# Shaping an antibody against a CDGSH iron-binding protein

The starting design is an antibody Fv with no reliably predicted position on its target, a eukaryotic iron-binding zinc finger CDGSH type domain-containing protein. All structures and binding changes here are computed, not measured.

Target: MESFKDPGQIFAYGAAFASLAYALYTKWQVCSLSAKINHTIQKDNAKVVHSFDMEDLGNNETFCRCWKSKKFPYCDGAHNKHNKETGDNIGPLIIKQKAA

Starting design: VH: EVQLLESGGGLVQPGGSLRLSCAASGFISPVSVLSWVRQAPGKGLEWVSSILVRNGNTYYADSVKGRFTISRDNSKNTLYLQMNSLRAEDTAVYYCARRRRMGIPGGKGTTVWGQGTTVTVSS VL: QAVLTQPASLSASPGASASLTCTLRSGISVGDKSIYWYQQKPGSPPQYLLRYYSDSDKQQGSGVPSRFSGSKDASANAGILLISGLQSEDEADYYCMILHNKRRVFGGGTKLTVL

Here is the predicted structure of the unmutated complex.
């Protein structure tokens, strides 16, 4: 690194460092927020869990794995929009039972 | 809060038919199981039939299978029980019940019962 | 053999605890079943109390006091409804229910008397 004695150069390097630090801080904030998987579903609960007795399930049930379905815990196709926007490969959980 | 109101009970002769209705006030979630449960005079609860709201699958107690038919009219928010070939042992108060499974630890699963309608099968 | 067996009656004093049992038939493990409990007072329809599968998978009915709780006794193959701090208003018939082979099966009921 060359030594600069010009006040304008010192100011320019300071501005560049501040801009880089802000960019890195902003990127860290975005990464931290994007670590959440559940953004909207039942946020007033400490934990979101769904439990079904097998006898209450129909012969073909389709459940959400993207956390964006408006019919949560059931799939409504929201994973398709999620995949298109993010490049992800999320699909639903499908539970099938032998017909009675 | 969902409320259930049964109707259609009455006196009927053996071999006769009767259709019970259960009108629901409020939204019936797709995770609901709608049931008919009966109670003979001085006796305990006996499950009769159920229908899964999500897919329409139906289930029957052995004592009524082939004679009773559970059905639902979504447009009227009403559950039905068609009772054919009635017998004296079918005499009971018939309750409509909705069990809703939320599947959440600490969440509210709600079973709502109607007030019942009386079916008497007698000559 | 009945799928669910409950004692016909049980008596307990006010302020004491009552332990109501719901025993499953041999061949059906209590560990595999959610046990549903209902209360019925004379002249009224039944009311839901609670469901118990495990300590991490259970549910209290809306407005049901915390003195009502569920558990299981694996050695007796039974579901248990515990009512602590008994009050005179707890005098009622109590039914257990399980889902078995796509059917809802009720026990015969226990009449609880609070003396």
């Amino acid at each position: 690194m060359e030594s600069f004695k010009d006040p304008g150069q010192i100011f320019a390097y300071g501005a560049a460092f501040a801009s880089l630090a802000y960019a890195l801080y902003t990127k860290w904030q975005v990464c931290s927020l994007s670590a959440k998987i559940n953004h909207t579903i039942q946020k007033d609960n400490a934990k979101v869990v769904h439990s079904f007795d097998m006898e209450d399930l129909g012969n073909n049930e389709t459940f959400c794995r993207c956390w964006k379905s408006k019919k949560f815990p059931y799939c409504d196709g929201a994973h398709n929009k999620h995949n298109k926007e993010t490049g992800d490969n999320i699909g639903p959980l499908i539970i099938k039972q032998k017909a009675a | 809060e969902v409320q259930l109101l049964e109707s259609g009970g009455g006196l009927v002769q053996p071999g006769g038919s009767l259709r019970l209705s259960c009108a629901a006030s409020g939204f019936i979630s797709p995770v609901s199981v709608l049931s008919w449960v009966r109670q003979a005079p001085g006796k305990g609860l006996e499950w009769v039939s159920s229908i899964l709201v999500r897919n329409g699958n139906t289930y029957y107690a052995d004592s009524v299978k082939g004679r009773f038919t559970i059905s639902r009219d979504n447009s009227k928010n009403t559950l039905y029980l068609q009772m054919n070939s009635l017998r004296a042992e079918d005499t009971a108060v018939y309750y409509c019940a909705r069990r809703r499974r939320m599947g959440i630890p600490g969440g509210k699963g709600t079973t709502v019962w109607g007030q019942g309608t009386t079916v008497t099968v007698s000559s | 053999q009945a799928v669910l067996t409950q004692p016909a009656s049980l008596s307990a004093s006010p302020g004491a605890s009552a332990s109501l049992t719901c025993t499953l038939r041999s061949g059906i493990s209590v560990g595999d079943k959610s046990i549903y409990w209902y209360q019925q007072k004379p002249g009224s329809p039944p009311q839901y109390l609670l469901r118990y599968y495990s300590d991490s998978d259970k549910q209290q009915g809306s407005g049901v006091p915390s003195r009502f709780s569920g558990s299981k006794d694996a050695s007796a193959n039974a579901g248990i409804l515990l009512i602590s701090g008994l009050q005179s208003e707890d005098e009622a018939d109590y039914y257990c229910m399980i889902l078995h082979n796509k059917r809802r099966v009720f026990g015969g009921g226990t009449k609880l008397t609070v003396l």

H: and L: mark the antibody's heavy and light chains, and target residues have no prefix. Numbering is sequential along each chain, not by an antibody scheme. Each step edits the template, the best design so far.

## Step 1

H:P105->I replaces a proline in CDR-H3 that has no defined contacts yet. Computed binding holds about level, and the template stays. The isoleucine rests against V49, which is not enough by itself.

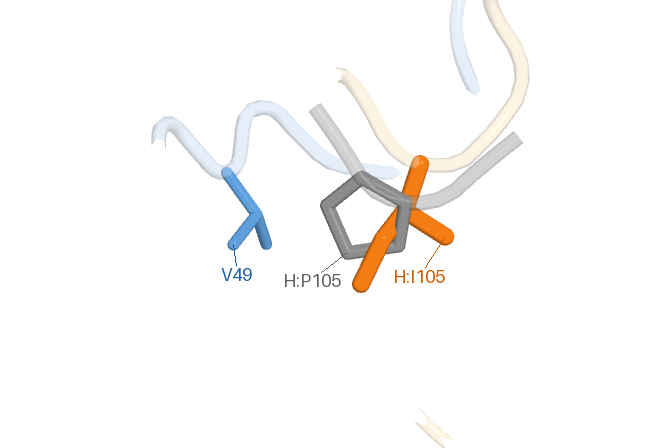
H:P105->I beside V49, with the old side chain gray, the new one orange and the target blue. Here and below, any dashes link polar atoms that lie close in one sampled model; the text counts only contacts that most of the models share.

## Step 2

L:L99->V shortens a CDR-L3 leucine, also without defined contacts. Computed binding goes down, and the edit is dropped. Neither design docks reliably, so contacts cannot explain why.

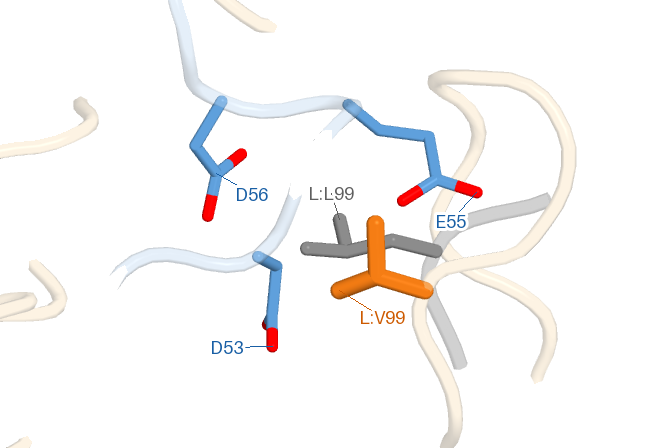
L:L99->V with D53, E55 and D56.

## Step 3

H:R101->I joins H:P105->I, again on the unplaced starting design. Computed binding goes up, and both edits enter the template.

H:I101 lies against F52 and D56. H:I105 touches V49, and its backbone hydrogen-bonds to N45 and the V49 backbone. Since H:I105 alone makes little difference, H:I101 supplies the gain in this pairing, plausibly by covering the nonpolar ring of F52.

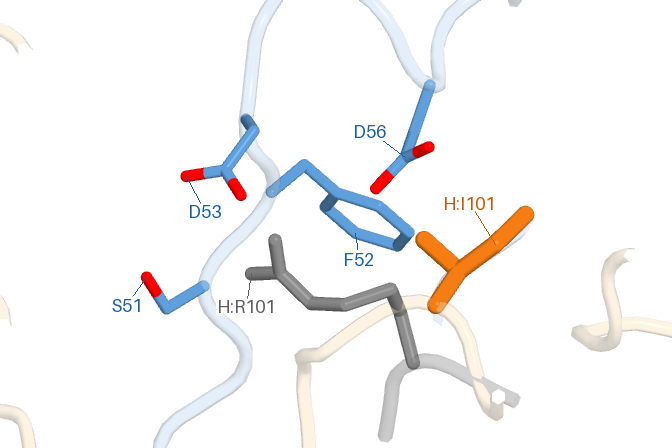
H:R101->I with S51, F52, D53 and D56.

## Step 4

H:I104->L, L:Y36->R and L:K102->L come together. The isoleucine grazes Q42, V49 and H50, and the tyrosine hydrogen-bonds to D53. The lysine touches E55 and A100 and bonds to the L57 backbone.

The variant comes out behind in the prediction and is discarded. It has no dependable placement. Leucine cannot make the lysine's hydrogen bond, one of several possible causes.

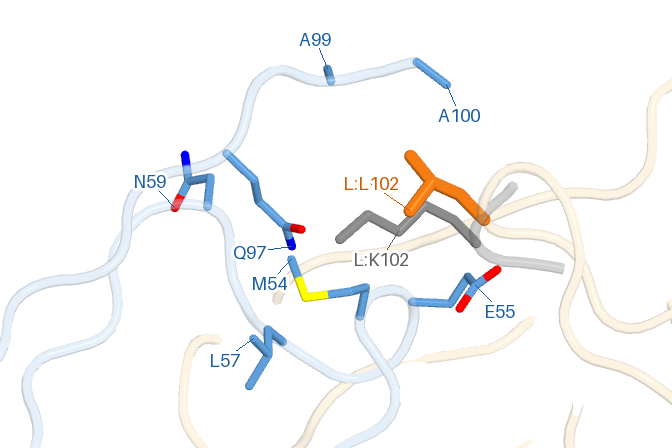
L:K102->L among residues including E55, L57 and A100.

## Step 5

H:R99->H changes the salt-bridge partner of D56, while H:I105->L reshapes the residue on V49. Computed binding goes down, leaving the template unchanged. Docking becomes uncertain, perhaps because short, mostly neutral histidine substitutes poorly for arginine.

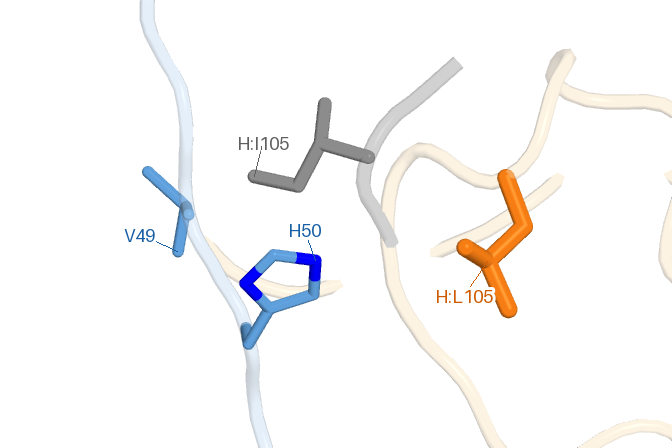
H:I105->L near V49 and H50, with the variant laid onto the template's pose.

## Step 6

H:V31->G removes a side chain touching Y74, and H:R99->H again replaces the partner of D56. This pair falls behind in the prediction and is dropped. No clear pose remains. Suspicion falls on the repeated H:R99 edit, although neither step isolates it.

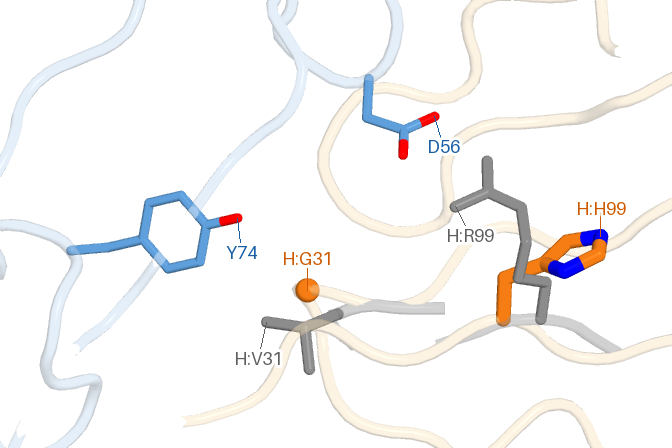
H:V31->G and H:R99->H with D56 and Y74.

## Step 7

The edits are H:R54->Y, H:G103->H and H:T110->S. The arginine forms a salt bridge with E61 and touches Y74, the glycine pairs backbones with S51, and the threonine has no lasting contact.

Computed binding goes up, and all three are kept. H:Y54 gives up the salt bridge but stays on Y74, while H:S110 remains unengaged. H:H103 keeps the backbone bond, nestles against S51 and F52, and hydrogen-bonds to D53. Nearby, H:V31 gains P73, H:I104 gains Q42 and H:I105 gains S51. The broader contact probably helps, though no single edit can claim the credit.

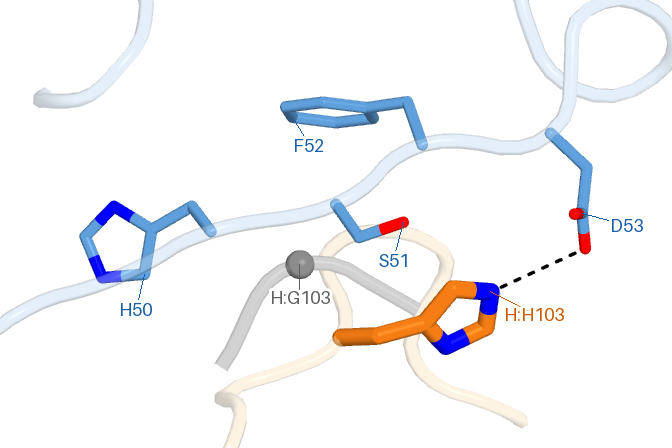
H:G103->H with H50, S51, F52 and D53.

## Step 8

L:H100->R changes a residue that only brushes E55. Computed binding is essentially unchanged, so the template stands. Arginine also just brushes E55, so the opposite charges yield no salt bridge.

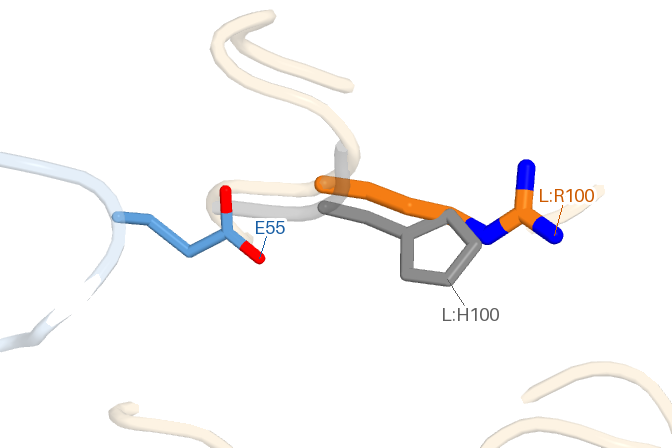
L:H100->R beside E55.

## Step 9

H:H103->N and H:I104->T alter residues contacting S51 to D53 and Q42, respectively. L:K102->Y replaces the lysine at E55, L57 and A100, and L:R104->K changes an arginine grazing D56.

Computed binding goes down sharply, and nothing is kept. The antibody has no settled pose, possibly because several supports are disturbed together.

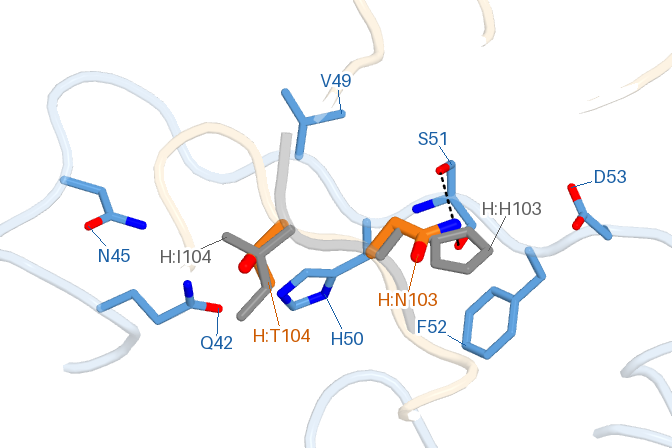
H:H103->N and H:I104->T with Q42, N45 and V49 to D53.

## Step 10

This step combines H:Y54->F, H:N55->D, H:I101->R and L:D57->N. In order, the old residues touch Y74, skim G58 and E61, cover F52 and D56, and hydrogen-bond to S51.

The prediction is about even, and the template stays. H:F54 touches E61 and Y74, and L:N57 still bonds to S51. H:R101 makes a salt bridge with E61 and hydrogen bonds to Y74 and the D56 backbone. However, H:D55 puts negative charge beside E61, two bonds to D53 vanish, and H:V31 leaves P73. Gains and losses may cancel.

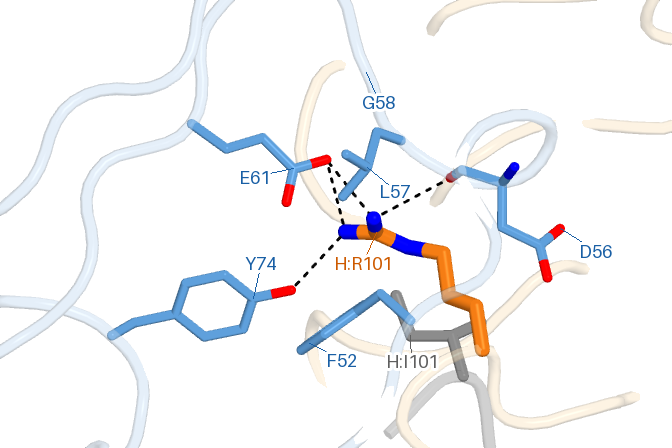
H:I101->R with F52, D56, E61 and Y74.

## Step 11

H:L52->G removes a CDR-H2 side chain that scarcely reaches D56. The variant comes out ahead in the prediction and becomes the template.

Glycine makes no lasting contact itself. Elsewhere, H:P30 meets Y74 and L:R51 forms a salt bridge with D53, while H:I105 loses S51 and L:Y36 loses its D53 bond. Removing bulk may let the neighboring loops settle differently.

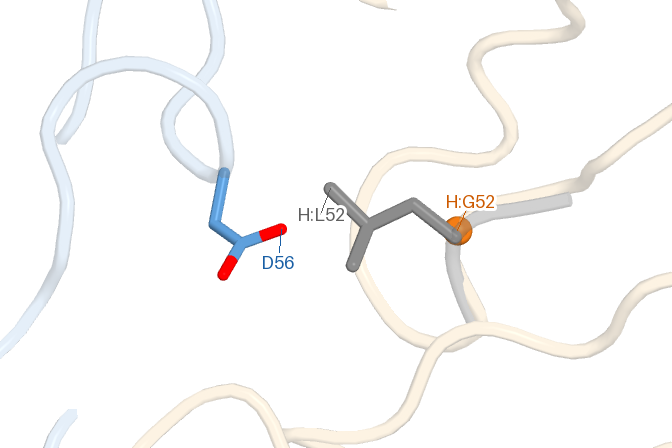
H:L52->G near D56.

## Step 12

H:V31->F and H:Y54->S change two residues on Y74, the valine also touching P73. H:H103->Y replaces a partner of S51 and D53, and H:I104->T a partner of Q42.

The variant lands far behind in the prediction and is set aside. H:F31 adds F52 and L:Y36 regains D53, but H:S54 and H:T104 hardly reach the target. H:Y103 lacks the D53 bond, and the bonds from H:I105 to V49 and L:D57 to S51 disappear. These scattered losses probably outweigh the gains.

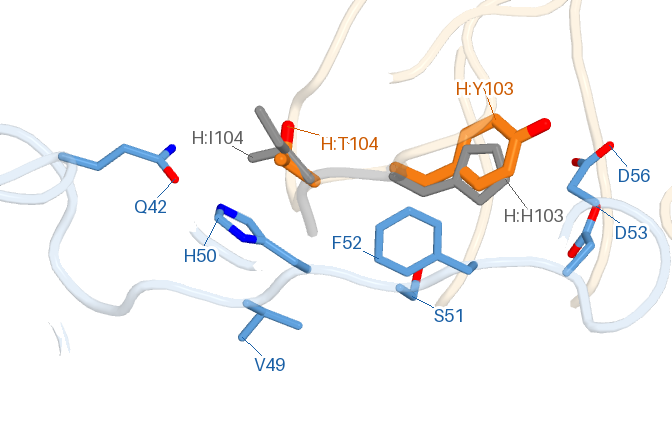
H:H103->Y and H:I104->T with Q42, V49 to D53 and D56.

## Step 13

H:Y54->V, H:I101->G and L:L99->I alter the residues on Y74, on F52 and D56, and on E55. Computed binding goes down steeply, and the template stands.

H:V54 and L:I99 keep their partners, but glycine hardly reaches F52 or D56. H:P30 also leaves Y74, and the L:R51 salt bridge breaks. A gap over F52 is a likely contributor.

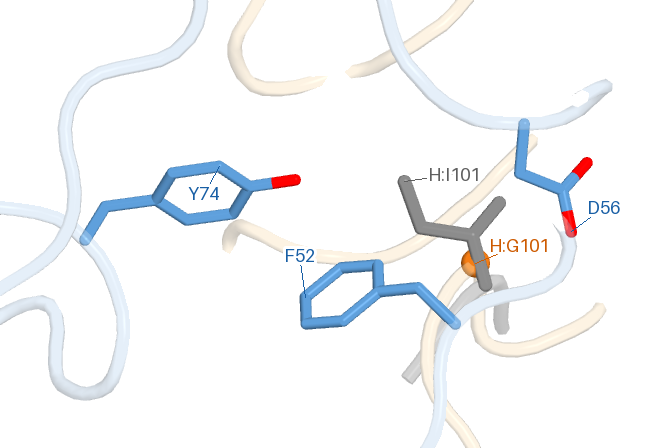
H:I101->G with F52, D56 and Y74.

## Step 14

H:I101->R and H:I104->T replace the isoleucine on F52 and D56 and the one on Q42. Computed binding goes down, and both edits are dropped.

Arginine keeps the packing and adds links to E61, Y74 and the D56 backbone. Threonine hydrogen-bonds to Q42, while H:H103 loses its D53 bond. The new polar contacts may not repay the cost of shedding water.

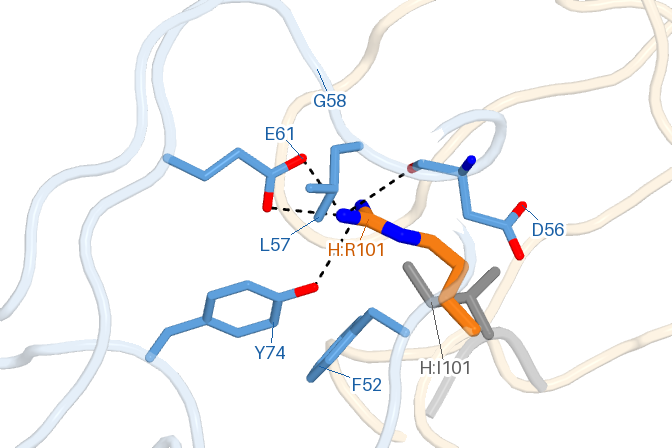
H:I101->R amid F52, D56, E61 and Y74.

## Step 15

H:T58->I and H:R100->N change residues without lasting target contacts. L:H100->R changes one that skims E55, and L:N101->S one whose backbone bonds to E55.

The set comes out ahead in the prediction and is carried forward. None of the new residues engages the target firmly. H:H103 regains F52, H:I105 regains S51 and L:Y36 regains D53, while L:R51 loses its salt bridge. The benefit appears indirect, perhaps through loop shape, and cannot be assigned to one edit.

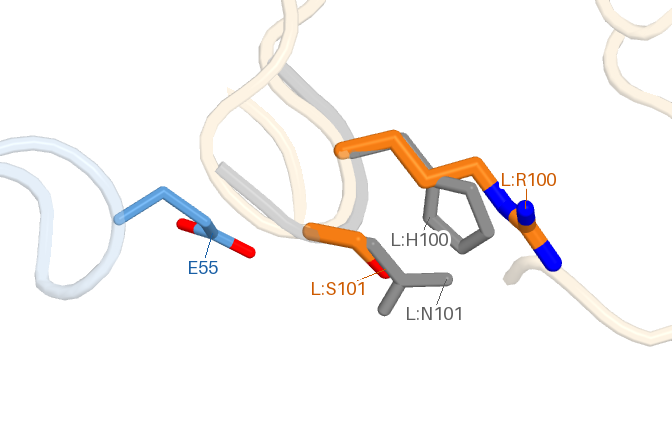
L:N101->S and L:H100->R near E55.

## Step 16

H:R99->Y replaces the arginine paired with D56, and H:I104->F the isoleucine on Q42. L:S101->K changes a serine skimming E55, and L:K102->V the lysine bonded to the L57 backbone.

Computed binding goes far down, so the template is retained. H:F104 spreads over Q42, N45 and H50, but H:Y99 meets D56 with a neutral hydrogen bond, and both new light-chain residues merely graze E55. Losing the salt bridge and the L57 bond plausibly outweighs the added packing.

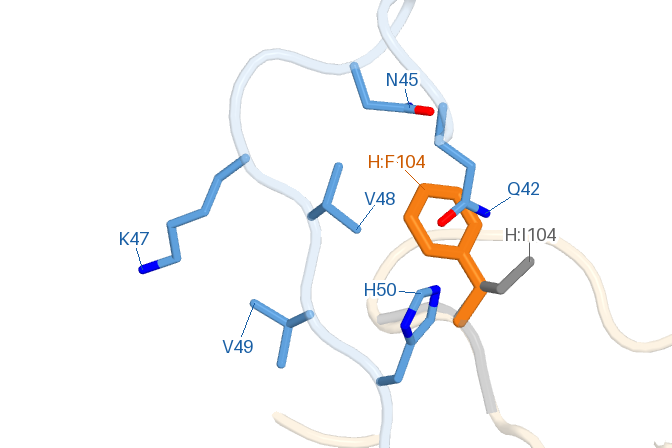
H:I104->F among residues including Q42, N45 and H50.

## Step 17

H:V31->Y changes the contact with P73 and Y74. H:I101->F, H:M102->L and H:H103->N change three residues around F52, which also reach D56, H50 and P73, and S51 and D53, respectively.

The variant finishes far behind in the prediction and is discarded. H:Y31 adds bonds to the K71 and F72 backbones, and H:F101 and H:L102 keep their partners. H:N103 holds S51 but loses F52 and D53, and L:R104 loses a salt bridge with D56. The reshaped loop may fit less closely.

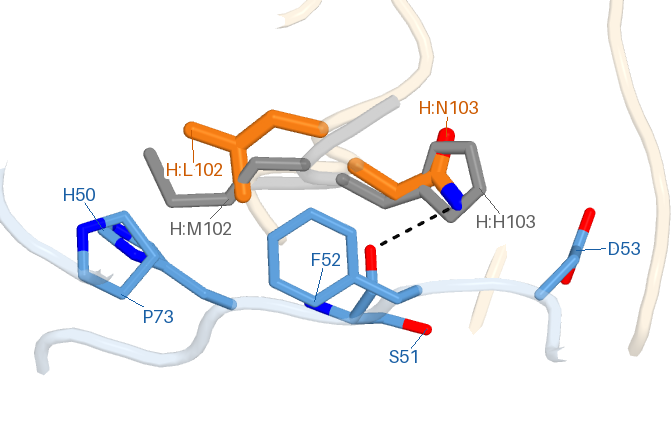
H:H103->N and H:M102->L with H50 to D53 and P73.

## Step 18

H:I101->Q replaces the isoleucine on F52 and D56, and L:S34->Y a serine hydrogen-bonded to D53. Computed binding goes down heavily, and neither edit is kept.

Glutamine retains the packing and bonds to Y74 and the D56 backbone. Tyrosine leans on D53 without a hydrogen bond, and H:H103 loses its packing and its own D53 bond. Crowding around D53 is a plausible cause, though the edits are not separated.

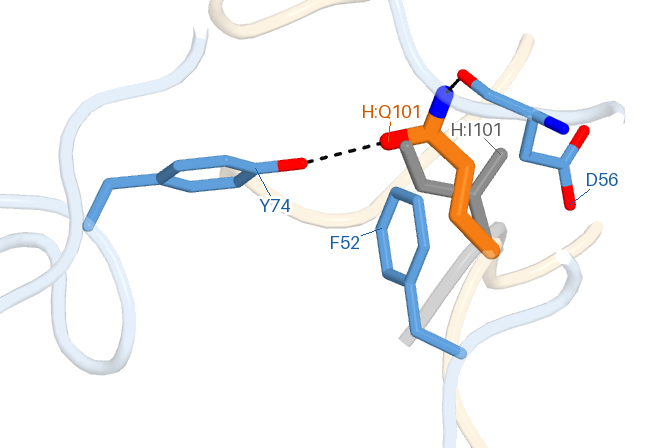
H:I101->Q with F52, D56 and Y74.

## What this target wants

The best design comes from step 15. It is far ahead of the start in the prediction, with a moderately confident interface. It carries H:L52->G, H:R54->Y, H:T58->I, H:R100->N, H:R101->I, H:G103->H, H:P105->I, H:T110->S, L:H100->R and L:N101->S.

Final design: VH: EVQLLESGGGLVQPGGSLRLSCAASGFISPVSVLSWVRQAPGKGLEWVSSIGVYNGNIYYADSVKGRFTISRDNSKNTLYLQMNSLRAEDTAVYYCARRNIMHIIGGKGSTVWGQGTTVTVSS VL: QAVLTQPASLSASPGASASLTCTLRSGISVGDKSIYWYQQKPGSPPQYLLRYYSDSDKQQGSGVPSRFSGSKDASANAGILLISGLQSEDEADYYCMILRSKRRVFGGGTKLTVL

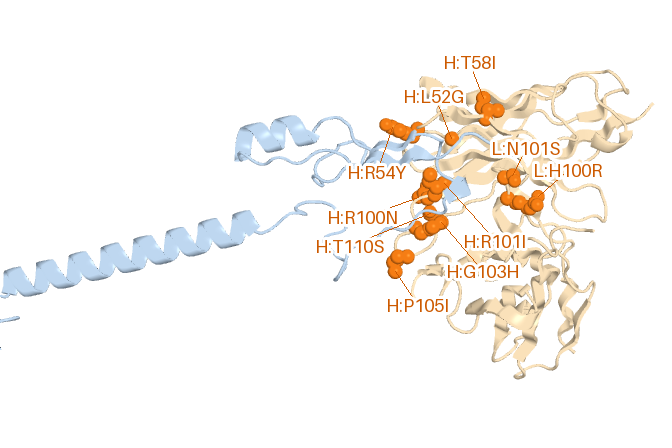
The final complex, with the target pale blue, the binder pale orange and side chains that differ from the start as orange spheres.

The predictions favor a CDR-H3 that pairs its backbone with V49 and S51 through H:I105 and H:H103. They favor nonpolar H:I101 and H:M102 around F52, with H:I104 on Q42. A second, largely nonpolar patch of H:P30, H:V31 and H:Y54 covers Y74, and glycine is preferred to leucine at H:52.

The target's acidic stretch suits hydrogen-bond donors and positive charges. H:H103, L:S34 and L:Y36 bond to D53, H:R99 and L:R104 pair with D56, and L:K33 pairs with E55, against which L:L99 rests. L:D57 bonds to S51, and L:K102 to the target's L57 backbone.

The predictions disfavor variants that replace H:R99, H:H103, H:I104 or L:K102, or put bulk at L:34, and no replacement of H:I101 comes out ahead. These warnings rest on combined edits, so individual blame is uncertain. Overall, the predictions favor preserving the packing around F52 and the bonds to D53 and D56 over adding contacts at their expense.